# Side-chain replacements in a nanobody against an archaeal DNA alkylation repair protein

The target is a DNA alkylation repair protein from a Thermoprotei archaeon.

Target sequence: MGIALRVIVNLARQNRREVFQLLKEWTSSNNKWVRRRAMASIATYIRAKPDDAEYCLKIVENLMEEEDKNVRKAVAWALREISKRDPEAVYNFLIKYASSQNRNTKWIVRSDSRKLPKNLKIKT

Starting nanobody, numbered sequentially along the chain: QVQLQESGGGLVQAGGSLRLSCAASGSIVRDAVMTWYRQAPGKQREWVATMNAEGNLYYASSVEGRFTLSRDNAKNTVYLQMNSLKPEDTAVYYCNLFQDRKDYWGQGTQVTVSS

Predicted complex (target, then binder):
Amino acid sequence: MGIALRVIVNLARQNRREVFQLLKEWTSSNNKWVRRRAMASIATYIRAKPDDAEYCLKIVENLMEEEDKNVRKAVAWALREISKRDPEAVYNFLIKYASSQNRNTKWIVRSDSRKLPKNLKIKT
Amino acid sequence: QVQLQESGGGLVQAGGSLRLSCAASGSIVRDAVMTWYRQAPGKQREWVATMNAEGNLYYASSVEGRFTLSRDNAKNTVYLQMNSLKPEDTAVYYCNLFQDRKDYWGQGTQVTVSS
Repeated sequence: MGIALRVIVNLARQNRREVFQLLKEWTSSNNKWVRRRAMASIATYIRAKPDDAEYCLKIVENLMEEEDKNVRKAVAWALREISKRDPEAVYNFLIKYASSQNRNTKWIVRSDSRKLPKNLKIKT
Repeated sequence: QVQLQESGGGLVQAGGSLRLSCAASGSIVRDAVMTWYRQAPGKQREWVATMNAEGNLYYASSVEGRFTLSRDNAKNTVYLQMNSLKPEDTAVYYCNLFQDRKDYWGQGTQVTVSS
């Protein structure tokens, strides 16, 4: 499984548009492990391409209401990895979702807002 | 359908001020998350400031203290007051409305700050 993630990340470095379209399709899968793999791929990719936070966030956005606990934890993990590279991009992203009525979205926002630098507090 | 119209851009000398406007139709700005972004030539789009649905204000570190968001509910319009402008503030500024999991974008307004 770790080998497959490295292959996907390497392909995305060369063919970003095409691989990100595939990752987007994975977020719509009925198979929770495929949805989780999309988030793991994002979490790994951002380490290699720290300037690509906005592309990554467009993929993560599709799973902000995720009902499966394990996939939702992967969403939170991907957001944490992105925030290590571009904390203001994640701050803006979480602010956008902070007023959501969806309980799964609220959980993700709370989980990742605590990982932001102290100067980037989200008021609730 | 939701439509956004930005205005108020222009050419200004460094140290000057501009006020950008984003007038919305088809949605109520008070109920949405309103965000300004900017994009300079050759750069990625950059977050500037956000007013959330509860009226809380958030600013990027590069503009905090110089830019101020406000809202006129009667005109269904959000404003970005930009003071102490610097050449690095030169960009096309875009208004975004987020509501019901959808983003809506304006066409942008050019701000040019000469040294």

All structures and binding outcomes here are computed predictions, not measurements.

## Asn56Ser + Tyr58Leu + Arg101Lys

Predicted binding after Asn56Ser + Tyr58Leu + Arg101Lys is much weaker than for the starting design, our baseline. In the baseline's CDR2, Asn56 rests against target Lys123, while Tyr58 lies on target Tyr91 and Ile95 and hydrogen-bonds to the Lys123 backbone. In CDR3, Arg101 forms a salt bridge with target Glu65.

The mutant cannot be placed reliably on the target, so its contacts are unknown. Lysine keeps the positive charge, but serine shortens position 56 and leucine has neither ring nor hydroxyl, which makes CDR2 the likelier source of trouble. The baseline stays.

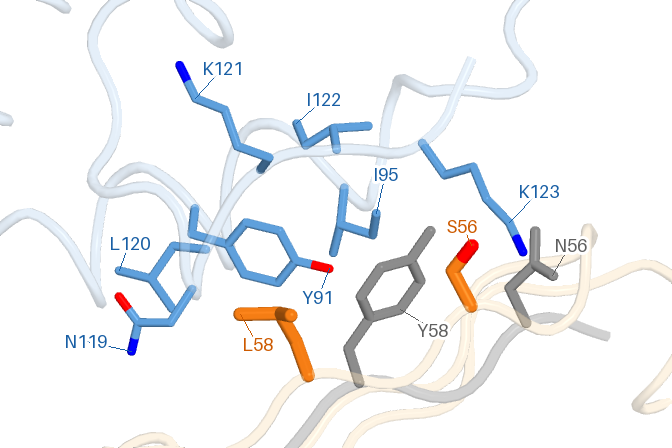
Tyr58Leu and Asn56Ser near target Tyr91, Ile95 and Lys123, with old side chains in gray, new ones in orange and target residues in blue. Each close-up shows one of several predicted models, with close polar atoms joined by dashes; some don't hold up in repeat predictions, and the text doesn't count them.

## Phe98Trp + Arg101Lys

Under Phe98Trp + Arg101Lys, modelled binding to the target is better. Both positions lie in CDR3. Trp98 sits against Lys96 and Tyr97 on a target helix, as phenylalanine did. Lys101 keeps the salt bridge to target Glu65, though without arginine's additional packing there.

The larger indole may cover the tyrosine ring and the lysine's hydrocarbon stem more fully, but the two replacements cannot be credited separately. Both enter the baseline.

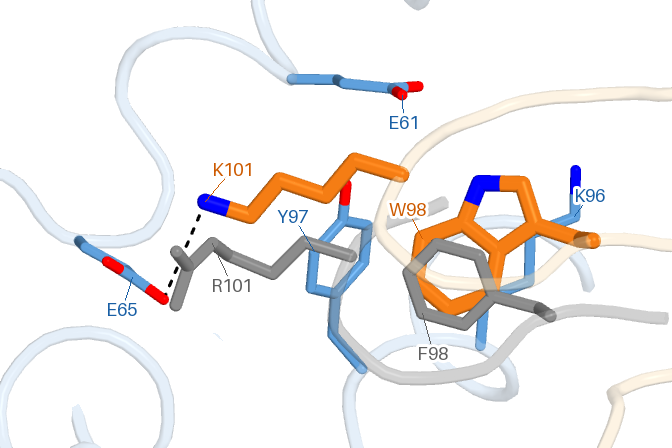
Phe98Trp and Arg101Lys with target Glu61, Glu65, Lys96 and Tyr97.

## Trp98His + Asp100Asn

On this prediction, Trp98His + Asp100Asn would make binding far weaker. The baseline's Trp98 covers target Lys96 and Tyr97, while its CDR3 neighbor Asp100 has no lasting contact with the target. No dependable complex emerges for the mutant.

Histidine is smaller and more polar than either phenylalanine or tryptophan, so it may suit this patch poorly. Removing the charge at position 100 could also affect the loop. Neither replacement is kept.

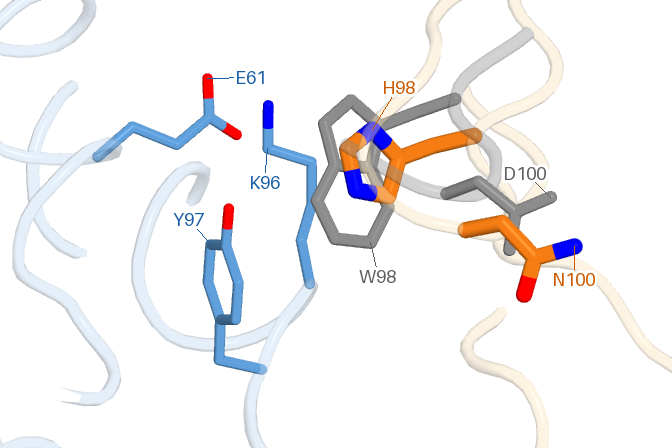
Trp98His and Asp100Asn with target Glu61, Lys96 and Tyr97.

## Val33Pro + Glu54Pro + Tyr58Ile + Asp103Ala

Per the model, Val33Pro + Glu54Pro + Tyr58Ile + Asp103Ala probably impairs recognition of the target severely. In the baseline, CDR1 Val33 leans on target Lys96, and CDR2 Glu54 only grazes target Ser99. CDR3 Asp103 pairs with target Lys58, although it also sits near the like-charged Glu61.

The mutant's position is unresolved, and there are several possible reasons. Prolines constrain the backbone, isoleucine cannot make the hydrogen bond of binder Tyr58, and alanine cannot form a salt bridge. The baseline is unchanged.

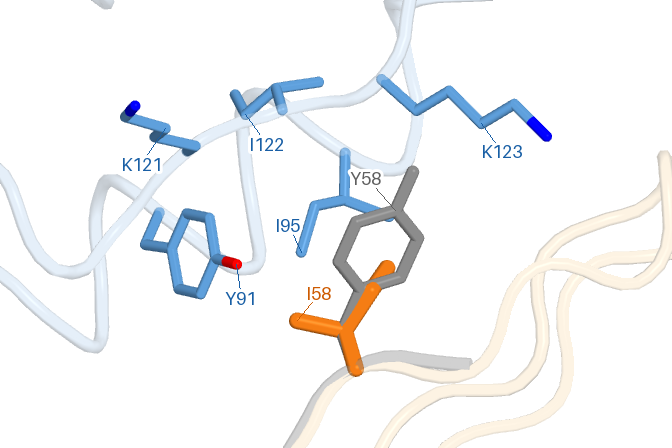
Tyr58Ile laid onto the earlier design's pose, beside target Tyr91, Ile95 and Lys123.

## Val29Ile + Ala53Leu + Asn56Ile

Val29Ile + Ala53Leu + Asn56Ile is expected to improve binding. Position 29, in CDR1, stays clear of the target. In CDR2, Leu53 now brushes target Ser99, and Ile56 takes over asparagine's place against target Lys123. The binder's unchanged Glu54 gains a hydrogen bond to Ser99.

Much of a lysine side chain is nonpolar, so isoleucine is a reasonable partner for it. That fit, or a small adjustment of CDR2, may explain the gain. All three replacements carry forward.

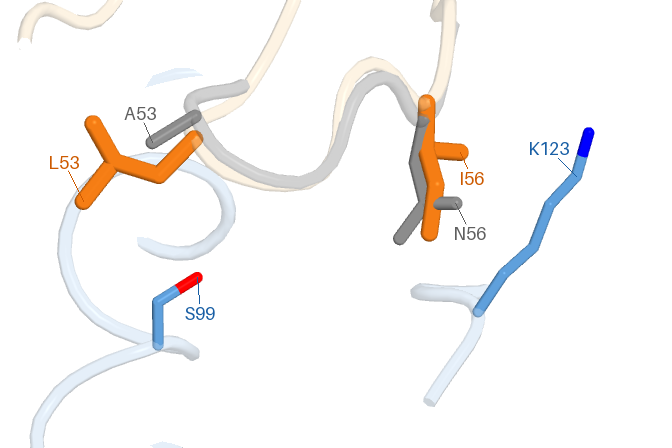
Asn56Ile and Ala53Leu with target Ser99 and Lys123.

## Leu53Ile + Glu54Gln + Ile56Trp + Asp103Phe

Evaluated as a set, Leu53Ile + Glu54Gln + Ile56Trp + Asp103Phe gives a binder predicted to bind much more weakly than the baseline. No convincing placement is found for it.

The replacements at binder positions 53 and 54, next to target Ser99, are fairly conservative. The others are drastic: tryptophan adds bulk against target Lys123, and phenylalanine puts a nonpolar ring between target Lys58 and Glu61, where aspartate made a salt bridge to the lysine. Either could be costly, and the set is discarded.

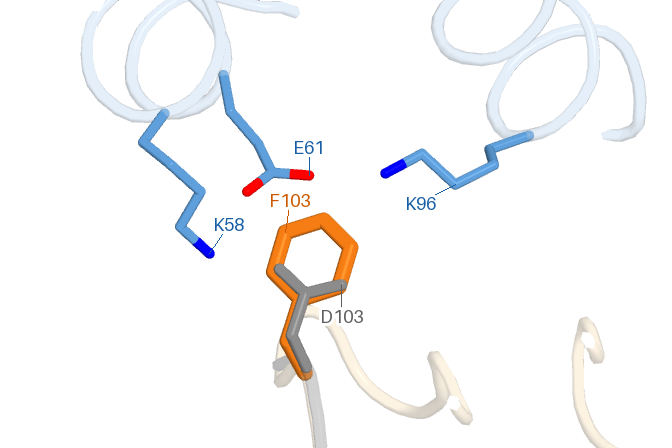
Asp103Phe laid onto the earlier design's pose, with target Lys58, Glu61 and Lys96.

## Tyr58Glu + Lys101Tyr

Binding after Tyr58Glu + Lys101Tyr is computed to be far weaker, and the model settles on no clear complex. The baseline's Tyr58 lies against target Tyr91, Ile95 and Lys123, a largely nonpolar seat on which a carboxylate would be costly to bury. Its Lys101 pairs with target Glu65, which neutral tyrosine cannot do.

The mutant thus plausibly disrupts two separate parts of the interface. We keep the baseline.

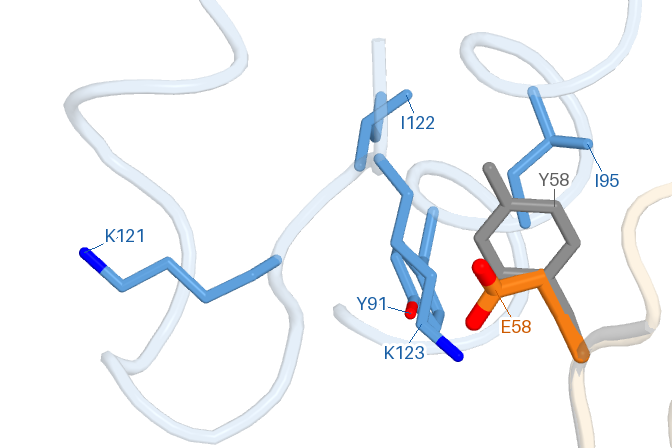
Tyr58Glu laid onto the earlier design's pose, near target Tyr91, Ile95 and Lys123.

## Asn52Asp + Glu54Asp + Tyr58Leu + Lys101Val

Under Asn52Asp + Glu54Asp + Tyr58Leu + Lys101Val, predicted binding is much worse, with no trustworthy pose to inspect. The baseline's CDR2 Asn52 lightly touches target Ile95 and Ser99, so aspartate would bring a charge close to a hydrophobic residue. Shortening binder Glu54 may put Ser99 out of reach.

Leucine again removes the ring and hydroxyl at position 58, and valine offers no charge to target Glu65. The blame cannot be divided among them, and none is retained.

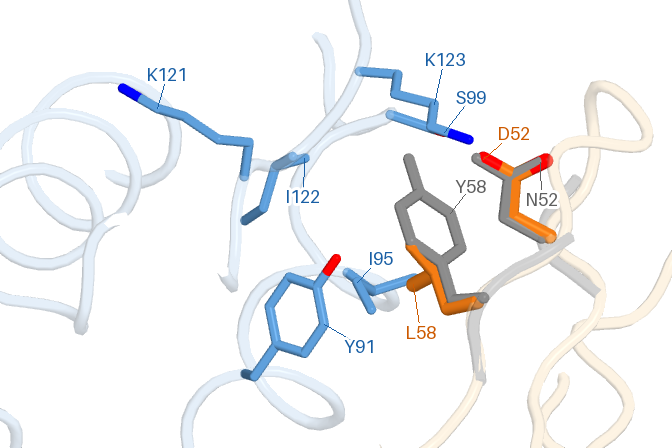
Tyr58Leu and Asn52Asp laid onto the earlier design's pose, with target Tyr91, Ile95, Ser99 and Lys123.

## Val33Leu + Glu54Pro + Tyr58Asn

On this prediction, Val33Leu + Glu54Pro + Tyr58Asn would weaken binding greatly. The mutant has no well-defined position on the target. Leucine enlarges the binder residue that meets target Lys96, and proline cannot reproduce glutamate's hydrogen bond to target Ser99.

Asparagine can form hydrogen bonds, but it is probably too short to span target Tyr91 and Ile95 and reach the Lys123 backbone as tyrosine does. The baseline stands.

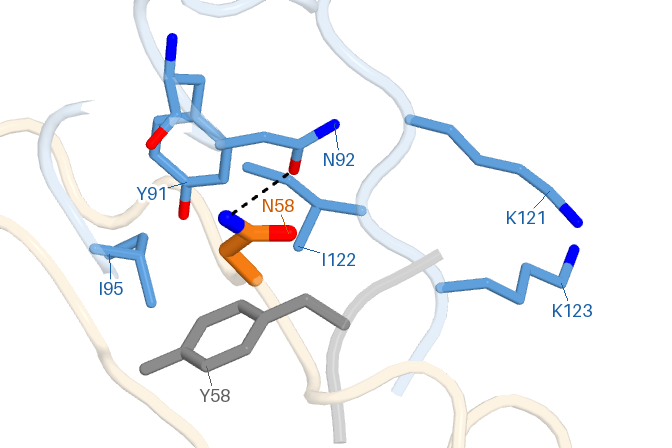
Tyr58Asn with target Tyr91, Asn92, Ile95 and Lys123.

## Thr50His + Tyr58Trp + Asp103Glu

Per the model, Thr50His + Tyr58Trp + Asp103Glu probably causes a large loss of target recognition. The baseline's Thr50, in CDR2, hydrogen-bonds to target Asn92, as do framework residues Tyr37 and Trp47. Histidine could crowd this cluster.

Tryptophan keeps position 58 aromatic but changes its shape and moves its hydrogen-bond donor. Glutamate keeps the charge facing target Lys58 but lengthens the side chain near target Glu61. Without a reliable complex these remain conjectures, and the mutant is dropped.

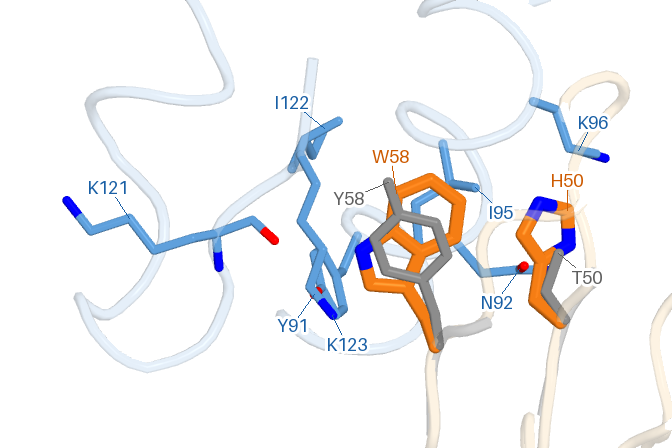
Tyr58Trp and Thr50His laid onto the earlier design's pose, with target Tyr91, Asn92, Ile95 and Lys123.

## Glu54Tyr + Lys101Arg

Glu54Tyr + Lys101Arg is expected to weaken binding substantially. Here the new contacts can be read. Binder Tyr54 rests on target Ser99 without glutamate's hydrogen bond. Arg101 hydrogen-bonds to the backbone of target Glu61 and does not maintain lysine's salt bridge with Glu65.

Arginine does make that bridge in the starting design, so it is not inherently unsuited to the site. Its surroundings or the new tyrosine may be responsible. Neither replacement is adopted.

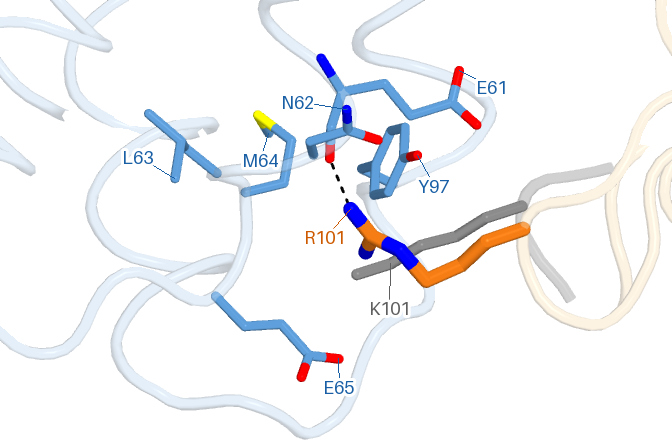
Lys101Arg with target Glu61, Asn62, Glu65 and Tyr97.

## Ile28Pro + Gln99Arg

With Ile28Pro + Gln99Arg, the binder is predicted to bind about as strongly as the baseline. Neither position 28 in CDR1 nor position 99 in CDR3 has a persistent target contact, before or after.

Although position 99 adjoins the binder's Trp98, neighboring side chains often point in different directions, and the added charge finds no steady partner. The baseline is retained.

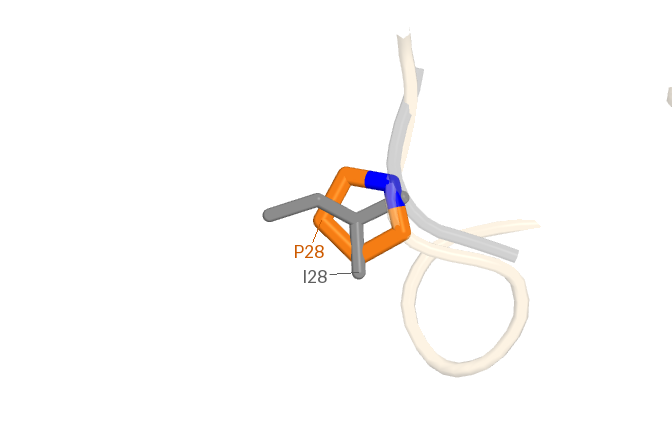
Ile28Pro, with no target residue close enough to be drawn.

## Ile28Pro + Arg30Ser

Modelled binding after Ile28Pro + Arg30Ser is about the same. Both CDR1 positions remain out of steady contact with the target.

This stretch of the loop appears to tolerate a more rigid backbone and the loss of a positive charge, presumably because neither side chain supports the interface. With no clear gain, the pair is not taken up.

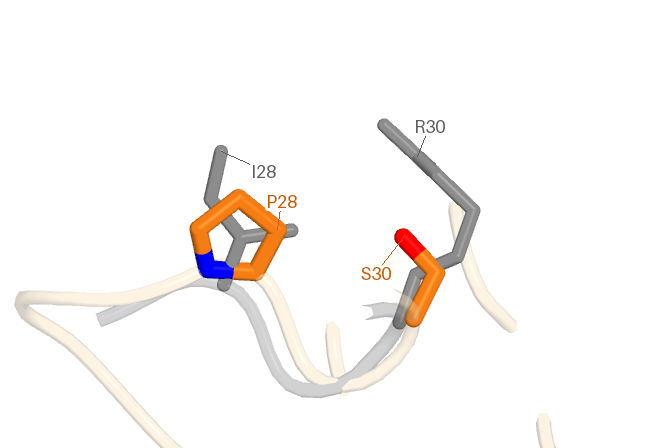
Ile28Pro and Arg30Ser, with no target residue near enough to show.

## Tyr58Ala + Lys101Phe

Under Tyr58Ala + Lys101Phe, computed binding is far worse, and the mutant cannot be docked with any certainty. Alanine leaves only a methyl group where the binder's tyrosine met target Tyr91, Ile95 and Lys123. Phenylalanine presents an uncharged ring to target Glu65.

As with Tyr58Glu + Lys101Tyr, both the CDR2 packing and the CDR3 salt bridge are probably compromised. The baseline does not change.

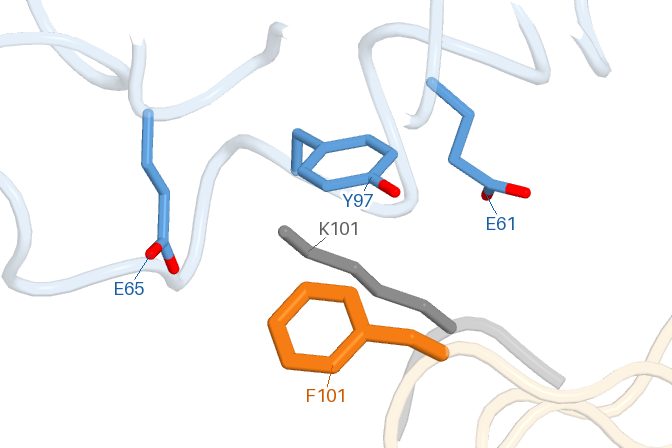
Lys101Phe laid onto the earlier design's pose, with target Glu61, Glu65 and Tyr97.

## Thr50Ser + Glu54Tyr

On this prediction, Thr50Ser + Glu54Tyr would make binding much weaker. Binder Ser50 preserves the hydrogen bond to target Asn92, while Tyr54 again trades the hydrogen bond to target Ser99 for simple packing. Binder Asp103 even gains a salt bridge with target Lys96.

These contacts do not readily explain so large a loss. Both mutants containing Glu54Tyr fare badly, which casts suspicion on that ring, although the loss of threonine's methyl group could also matter. The pair is set aside.

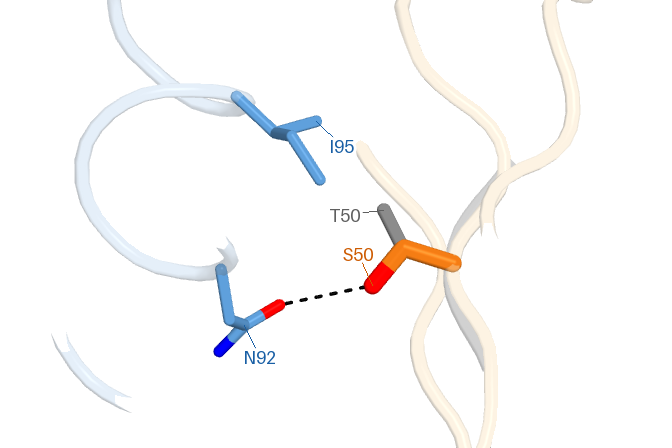
Thr50Ser with target Asn92 and Ile95.

## Ile28Pro + Arg30Ser + Asp31Leu + Ala32Tyr

Per the model, Ile28Pro + Arg30Ser + Asp31Leu + Ala32Tyr probably enhances recognition of the target. None of these CDR1 residues makes a steady target contact, before or after. Elsewhere, binder Lys101 gains packing against target Glu61 and a hydrogen bond from its own backbone to target Lys58, while binder Glu54 loses its bond to target Ser99.

Ile28Pro + Arg30Ser alone makes little difference, which points to Asp31Leu, Ala32Tyr or their interplay with that pair. The effect seems indirect, perhaps through CDR1 helping to position CDR3. All four replacements join the baseline.

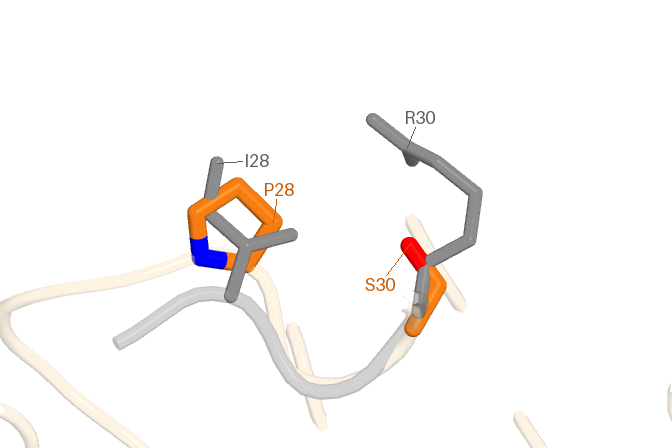
Ile28Pro and Arg30Ser, with no target residue within drawing distance.

## Leu53Phe + Tyr58Phe

Leu53Phe + Tyr58Phe is expected to weaken binding sharply. Phe53 only skims target Ser99, as leucine did. Phe58 still lies on target Tyr91 and Ile95 but, lacking a hydroxyl, loses the hydrogen bond to the Lys123 backbone.

Binder Thr50 gains contact with Ile95, while Val33 leaves target Lys96 and Ile56 leaves Lys123. The tyrosine hydroxyl may therefore help hold CDR2 in place, though the added bulk at position 53 could contribute. The baseline is kept.

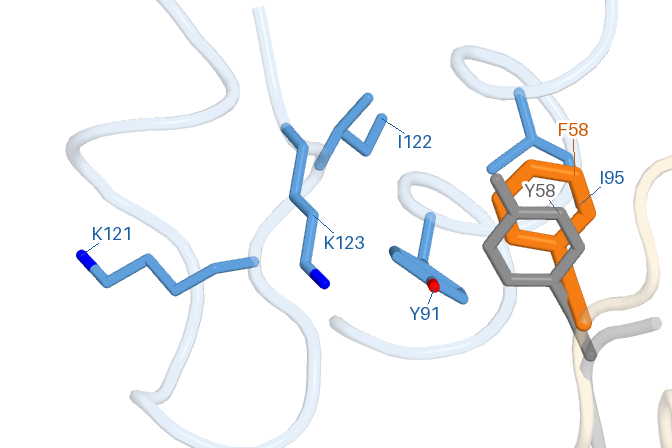
Tyr58Phe with target Tyr91, Ile95 and Lys123.

## The resulting design

The best design overall carries Ile28Pro + Val29Ile + Arg30Ser + Asp31Leu + Ala32Tyr + Ala53Leu + Asn56Ile + Phe98Trp + Arg101Lys. It is predicted to bind far better than the starting nanobody, and its interface is modelled with confidence.

Final sequence: QVQLQESGGGLVQAGGSLRLSCAASGSPISLYVMTWYRQAPGKQREWVATMNLEGILYYASSVEGRFTLSRDNAKNTVYLQMNSLKPEDTAVYYCNLWQDKKDYWGQGTQVTVSS

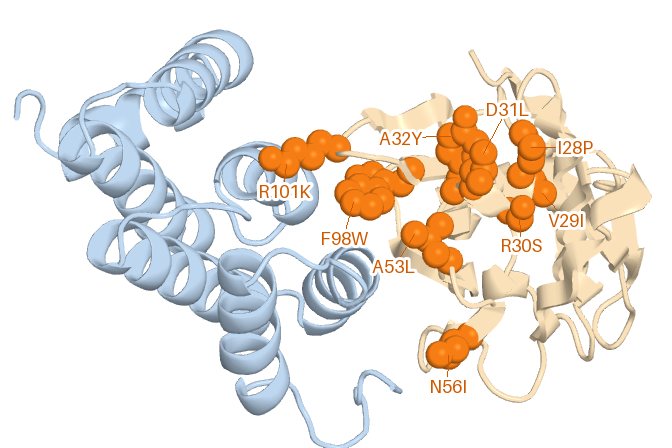
The whole final complex, with the target in pale blue, the binder in pale orange and the side chains that differ from the start as orange spheres.

## What this target wants from a binder

The predictions favor tyrosine at binder position 58, with its ring on target Tyr91 and Ile95 and its hydroxyl bonded to the Lys123 backbone. Every mutant that replaces it does much worse, although each carries other replacements too. Beside it, Ile56 suits the stem of Lys123.

Along the same target helix, Asn92 takes hydrogen bonds from binder Tyr37, Trp47 and Thr50, and Glu88 from binder Ser61. Binder Gln44 also rests on target Asp51. The framework residues among these are never varied, so their role is inferred from contacts alone.

In CDR3, the predictions favor a large aromatic at position 98. Tryptophan covers target Lys96 and Tyr97 and, in the final complex, hydrogen-bonds to Glu61, while CDR1 Val33 also supports Lys96. Position 101 appears to need a positive charge for target Glu65, and position 103 fits a short acid facing target Lys58. Away from the interface, the CDR1 set containing Leu31 and Tyr32 helps without touching the target.

The predictions argue against removing the ring or hydroxyl at binder position 58, putting histidine at 98, neutralizing 101 or 103, and placing tyrosine or proline at 54. Each warning rests on combined replacements, so it is a guide to what to avoid and does not establish a single cause.